The target is plasmid maintenance system killer protein.

Target sequence: MTKDKDKLYFRVEYDSGTKVVWGKAVERQLARLPAQICEKLQAWATDVRLIGIREARRRPGYHDEPLHGQRQGQRSVRLSRSYRAIYLEHESGTVLVEVIEVNKHGY

Starting nanobody, numbered sequentially along the chain: QVQLVESGGGLVQPRGSLRLSCAASGFISSISFISWYRQAPGKEREMVSTIFPDDGDTNYSDSVKGRFTISRDNAKNTVYLHMNSLKPEDTAVYYCNAFTLFGVPWGQGTQVTVSS

The predicted pose of the binder on its target:
Amino acid sequence: MTKDKDKLYFRVEYDSGTKVVWGKAVERQLARLPAQICEKLQAWATDVRLIGIREARRRPGYHDEPLHGQRQGQRSVRLSRSYRAIYLEHESGTVLVEVIEVNKHGY
Amino acid sequence: QVQLVESGGGLVQPRGSLRLSCAASGFISSISFISWYRQAPGKEREMVSTIFPDDGDTNYSDSVKGRFTISRDNAKNTVYLHMNSLKPEDTAVYYCNAFTLFGVPWGQGTQVTVSS
Repeated sequence: MTKDKDKLYFRVEYDSGTKVVWGKAVERQLARLPAQICEKLQAWATDVRLIGIREARRRPGYHDEPLHGQRQGQRSVRLSRSYRAIYLEHESGTVLVEVIEVNKHGY
Repeated sequence: QVQLVESGGGLVQPRGSLRLSCAASGFISSISFISWYRQAPGKEREMVSTIFPDDGDTNYSDSVKGRFTISRDNAKNTVYLHMNSLKPEDTAVYYCNAFTLFGVPWGQGTQVTVSS
């Protein structure tokens, strides 16, 4: 309870209103990845928080695209030649971007 | 908003031991996990070990499993890397790194040299 409120506290510093979050499963993935991938994820998340997900998608290096089949409703954003983040966009009053996976490209 | 300072590096003989420290200050509550990385001359920086402060969960690279132990002292906001059975190939600059809500700060590094 207190930790959830502490996480909410630090969102005040960003101007788009868009939240970018991830759960412990993604944190476990990140902890085993090269540090540069963790930095790329945070760089993308910072862009989304500052300018919103629609403007972030327009940046050409991100190659942000919808997924299909079993991943219908999910999107992929490129973090590097080898890695991507998979995320959901939720339909609350505030745009919420939830990263659900960070994986190696080609799967 | 988070600063990390490493200490404890030095010169050690093979099969020796060292304890590295990573002292964290600033916005500590934003830290999701703290990792040790190392970089040997001419090589890429590689992950060594990670600890999650909230639940104490840990992981290790295959190259150090069974020899290194990561631990924390929450009262001191300090993470330790206990290195045992050291080998010449453990020679590197060791860096402390944190994954925080808003960034991925690094310490300045501490040199560990294991004589051949």

The structures and binding effects described here are plausible, but all are computed and none is measured.

## Mutant 1: S32K

In the binder's CDR1, S32 hydrogen-bonds to the target's E27 and rests against it. What does lysine do here?

Result: The modelled interaction gets stronger, and this mutant becomes the incumbent. K32 stays against E27 without the hydrogen bond, while binder N59 gains one to target R32. Positive charge near the glutamate may help, though no salt bridge appears.

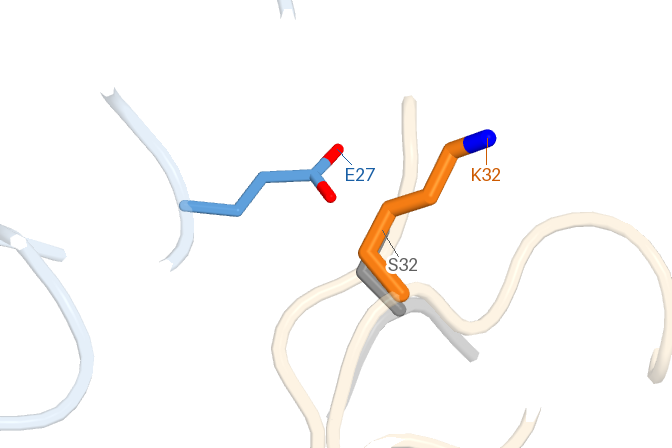
S32K beside target E27, with the old side chain gray, the new one orange and target residues blue. Each close-up shows one of several predicted models, with close polar atoms joined by dashes; a bond that most other predictions lack is treated as absent in the text.

## Mutant 2: K32N

Can a neutral asparagine stand in for the binder's K32 against target E27?

Result: The replacement is computed to be highly unfavorable, so K32 stays. N32 touches E27 and even hydrogen-bonds to it, which suggests that lysine's charge or reach matters more.

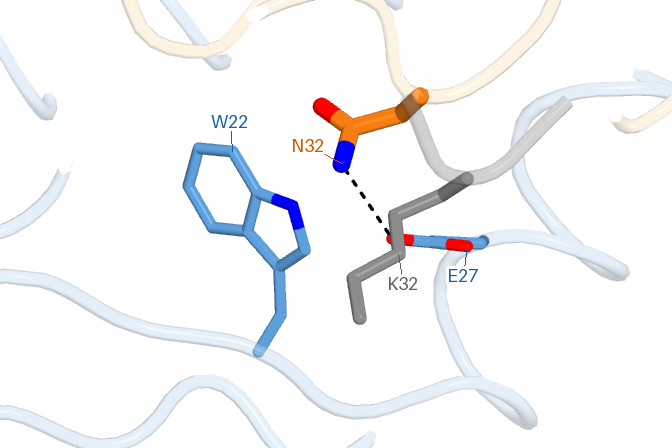
K32N with target W22 and E27.

## Mutant 3: F52L and G103N

The binder's F52, in CDR2, lies against target R28 and A31, while G103, in CDR3, only grazes Q42. How do leucine and asparagine fare together?

Result: The pair strengthens the modelled interaction, and both replacements join the incumbent. Each keeps its predecessor's contacts. Binder Y37 gains a hydrogen bond to target A35's backbone, while binder F33 and N59 lose their packing with E27 and R32, respectively. The binder may settle slightly differently, but neither replacement can be credited alone.

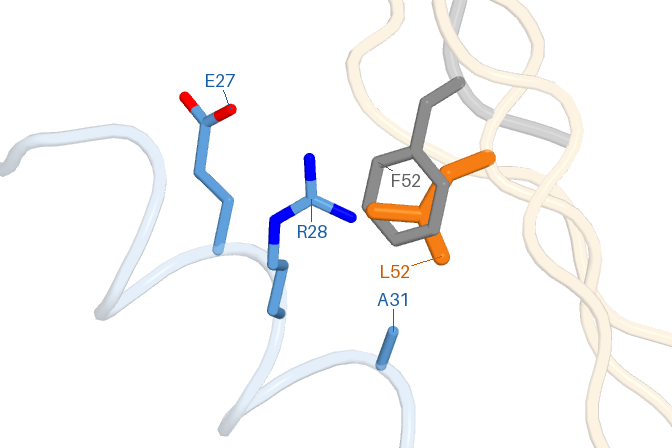
F52L with target E27, R28 and A31.

## Mutant 4: I28T

The binder's I28, in CDR1, makes no lasting contact with the target. What happens with a smaller, polar threonine?

Result: The modelled interaction is essentially unchanged, and I28 stays. T28 also keeps clear of the target, probably explaining the indifference.

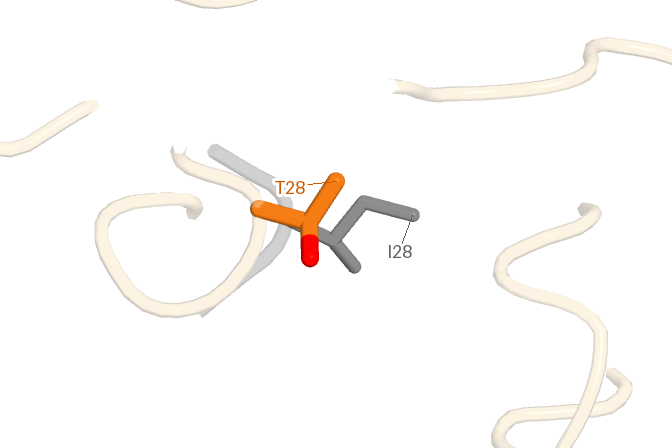
I28T, with no target residue near enough to draw.

## Mutant 5: D54F

In CDR2, the binder's D54 forms a salt bridge with target K24. What follows when an aromatic ring replaces the charge?

Result: The computed effect is about neutral, so the incumbent keeps D54. F54 merely brushes K24. The lost salt bridge apparently contributes little, perhaps because water competes for both charges.

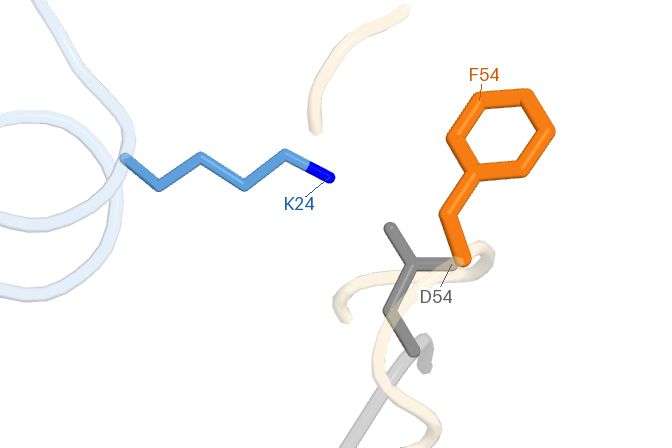
D54F beside target K24.

## Mutant 6: F33M

The binder's F33, in CDR1, sits against L30 and A31 on a target helix. Can flexible methionine fill the same role?

Result: The modelled interaction gets much weaker, and F33 stays. The mutant cannot be placed reliably on the target, leaving its contacts unknown. This nonpolar patch may need a broad, rigid ring.

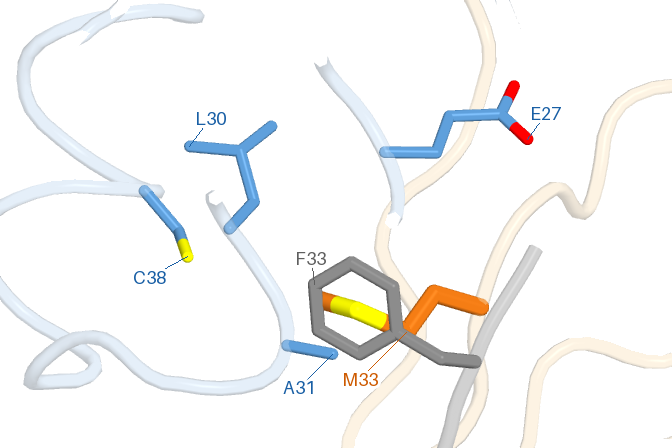
F33M with target E27, L30, A31 and C38.

## Mutant 7: T50L and D57A

In the binder's CDR2, T50 touches target A31 and D57 forms a salt bridge with R28. How does a larger side chain at 50 combine with an uncharged one at 57?

Result: This combination is computed to be very unfavorable and is dropped. No trustworthy binding arrangement emerges. Leucine might crowd A31, or the salt bridge might be missed; the two effects cannot be separated.

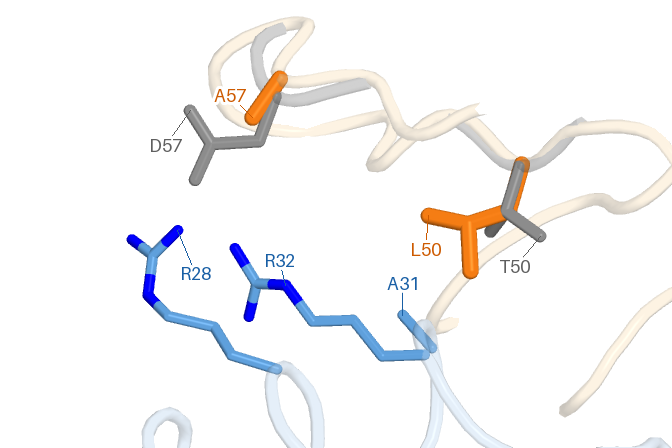
T50L and D57A laid onto the incumbent's pose, with target R28, A31 and R32.

## Mutant 8: N97L

At the base of CDR3, the binder's N97 skims target A35. What does similarly sized but nonpolar leucine do?

Result: The replacement is computed to be favorable, and L97 enters the incumbent. It too only skims A35, so contacts do not explain the gain. Leucine may suit the nonpolar surroundings or help support the loop.

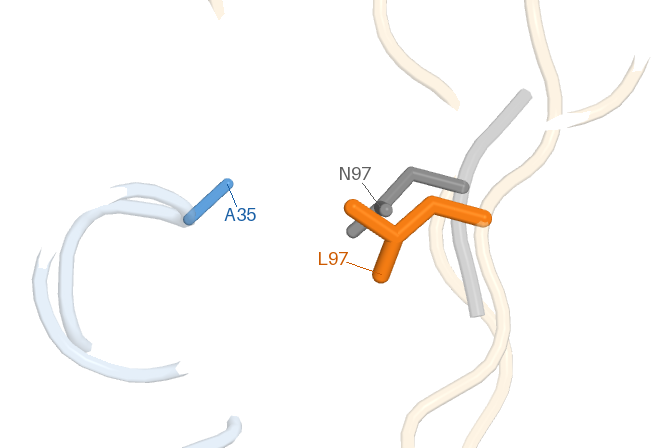
N97L near target A35.

## Mutant 9: T50A

What if the binder's T50, resting on target A31, shrinks to alanine?

Result: The modelled interaction holds about steady, and T50 is retained. A50 still touches A31, though binder L52 no longer does. Binder F33 regains E27, and Y37 adds contact with P34 and a hydrogen bond to L33's backbone. These shifts may balance, and threonine's hydroxyl seems dispensable.

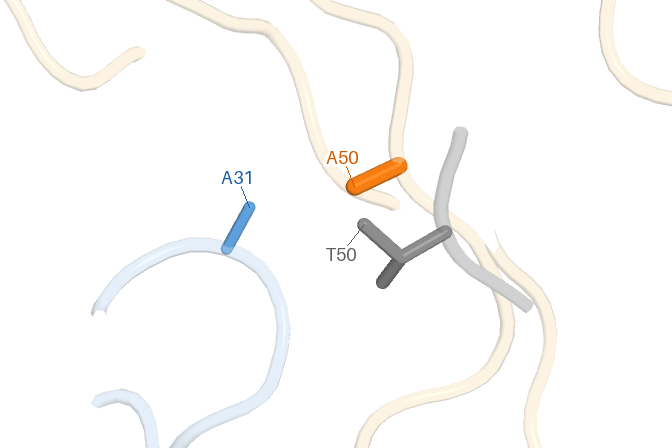
T50A beside target A31.

## Mutant 10: F99L and V104L

In the binder's CDR3, F99 nestles among target W22, L30, C38 and Q42, and V104 meets C38, E39 and Q42. How does leucine fare at both positions?

Result: Together they greatly weaken the modelled interaction, and neither is kept. L99 holds L30 and Q42 but loses W22 and C38. L104 trades Q42 for A35, and binder N59 now touches target R32. An underfilled pocket at 99 is a plausible cause, though V104L may share the blame.

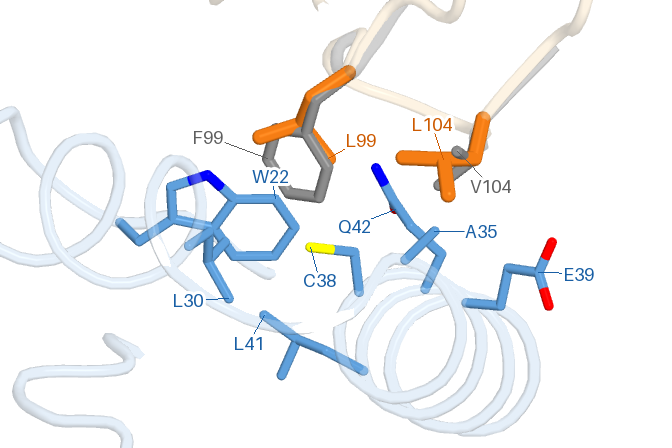
F99L and V104L with target residues including W22, L30, A35, C38, E39 and Q42.

## Mutant 11: K32T and N103A

The binder's K32 leans on target E27, and N103 lightly touches Q42. What do two shorter side chains do?

Result: The modelled interaction gets weaker, so the incumbent stands. Both positions keep their contacts, but binder L101 loses its backbone hydrogen bond to target R49, and V104 leaves Q42. Lost charge, a shifted CDR3 or both could be responsible.

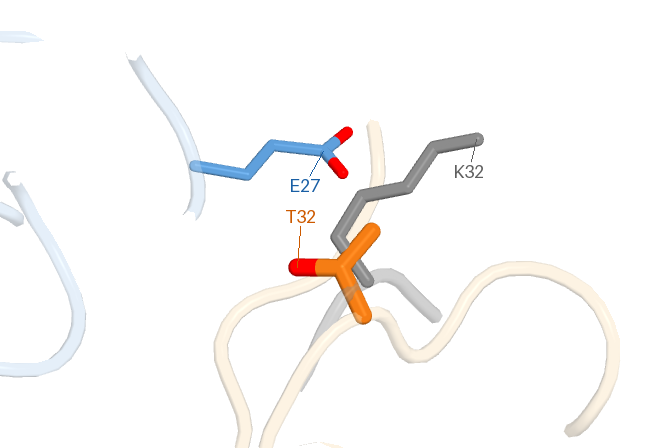
K32T beside target E27.

## Mutant 12: K32H

Can histidine take over from the binder's K32 against target E27?

Result: The computed effect is strongly unfavorable, and lysine remains. H32 touches E27 and hydrogen-bonds to it, but histidine is shorter and mostly uncharged at neutral pH, which may explain the loss.

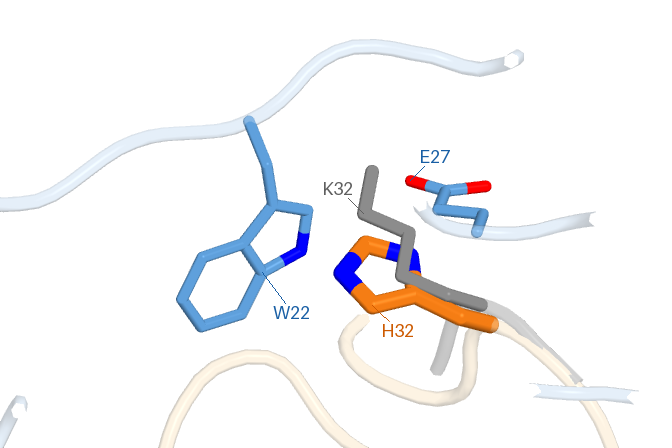
K32H with target W22 and E27.

## Mutant 13: T100L

The binder's T100, in CDR3, hydrogen-bonds to target Q42 through its backbone. Does its side chain matter if it becomes leucine?

Result: The modelled interaction weakens sharply, so T100 stays. The backbone bond survives, binder L101 adds another to Q42, and F102 reaches target R49. These gains do not explain the decline; threonine may help shape the loop.

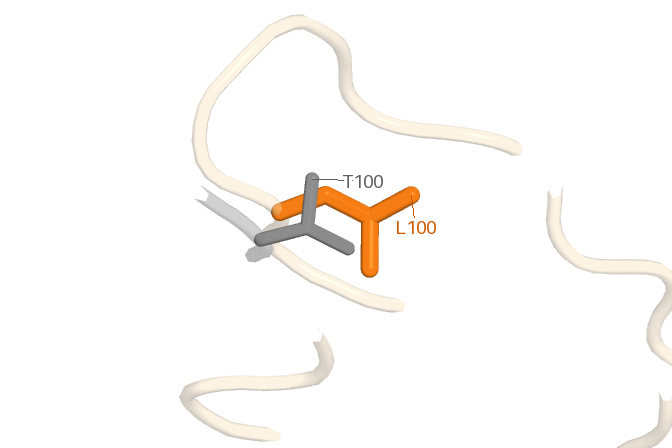
T100L, with no target residue near enough to draw.

## Mutant 14: K32N

The binder's K32 still lies against target E27. How does asparagine fare now that L52, L97 and N103 are present?

Result: Again it is computed to be highly unfavorable and is discarded. N32 touches E27 and hydrogen-bonds to both it and target W22, yet this apparently cannot make up for losing lysine.

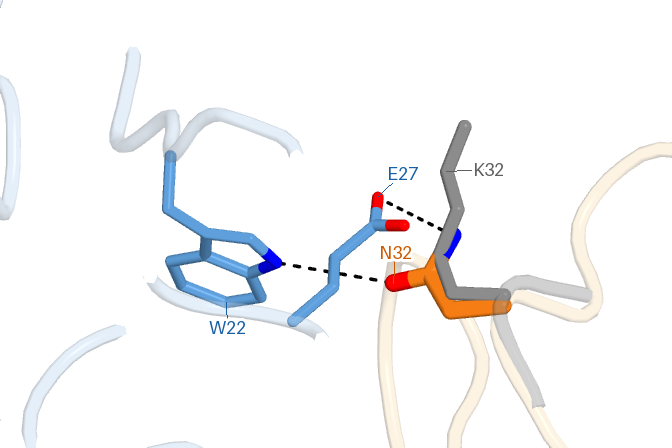
K32N in the updated incumbent, with target W22 and E27.

## Mutant 15: F99I and T100P

The binder's F99 contacts target W22, L30, C38 and Q42, and T100's backbone bonds to Q42. What do isoleucine and proline do here?

Result: The modelled interaction becomes far weaker, with no dependable placement, and both replacements are rejected. Isoleucine may underfill the pocket, while proline restricts the backbone and lacks an amide hydrogen. Either could account for the loss.

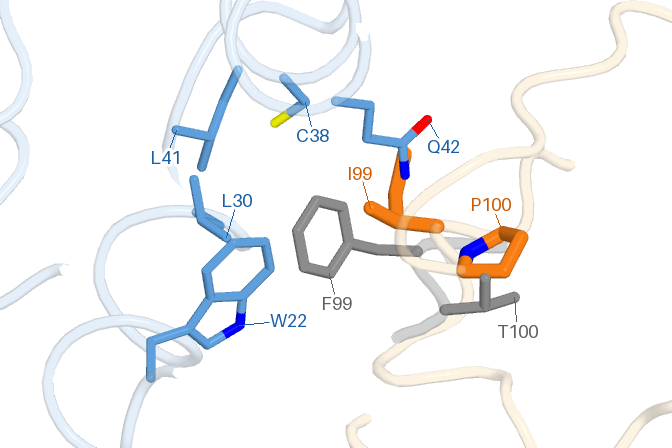
F99I and T100P with target W22, L30, C38, L41 and Q42.

## Mutant 16: L97S

The binder's L97 makes only glancing contact with target A35. How does small, polar serine compare?

Result: Serine is computed to be unfavorable, so L97 stays. S97 has no persistent target contact, and binder L101 loses its backbone bond to R49. Binder F33 regains E27, and N59 touches and hydrogen-bonds to target R32. As with asparagine, the comparison suggests that 97 prefers nonpolar bulk.

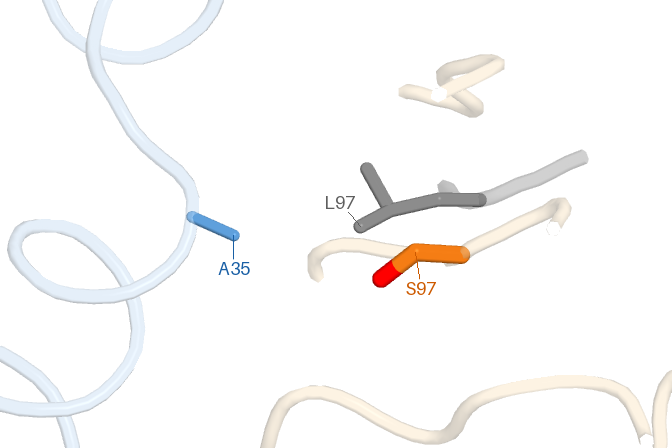
L97S near target A35.

## What this target wants

The best design is mutant 8, carrying S32K, F52L, N97L and G103N. Its modelled interaction is much stronger than the starting nanobody's, and its interface is predicted with confidence.

Final sequence: QVQLVESGGGLVQPRGSLRLSCAASGFISSIKFISWYRQAPGKEREMVSTILPDDGDTNYSDSVKGRFTISRDNAKNTVYLHMNSLKPEDTAVYYCLAFTLFNVPWGQGTQVTVSS

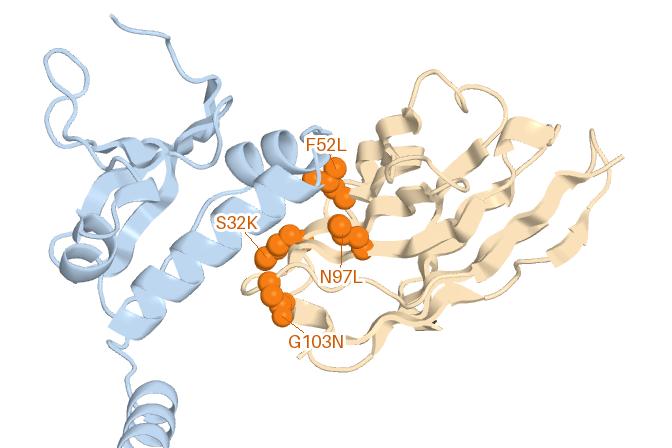
The final complex, with the target pale blue, the binder pale orange and side chains that differ from the start as orange spheres.

The predictions favor an aromatic core on the binder: F33 against target L30 and A31, and probably F99 among W22, L30, C38 and Q42. They also favor lysine at 32 beside E27, leucine at 97 near A35, and threonine at 100, where CDR3's backbone bonds to Q42 and, through L101, to R49. Binder 50 accepts threonine or alanine against A31, while L52 and N103 are supported only as a pair. Binder 28 and 54 each tolerate the replacement tried.

The binder's Y37 and W106 on A35, W106's hydrogen bond to E39, and D55's salt bridge with R28 persist but are untested. V104, against C38, E39 and Q42, is never varied alone.

The predictions argue against giving up the rings at 33 and 99, short neutral side chains at 32, small polar ones at 97, leucine at 100, and combining T50L with D57A. An extra hydrogen bond alone is a poor guide to predicted binding strength here.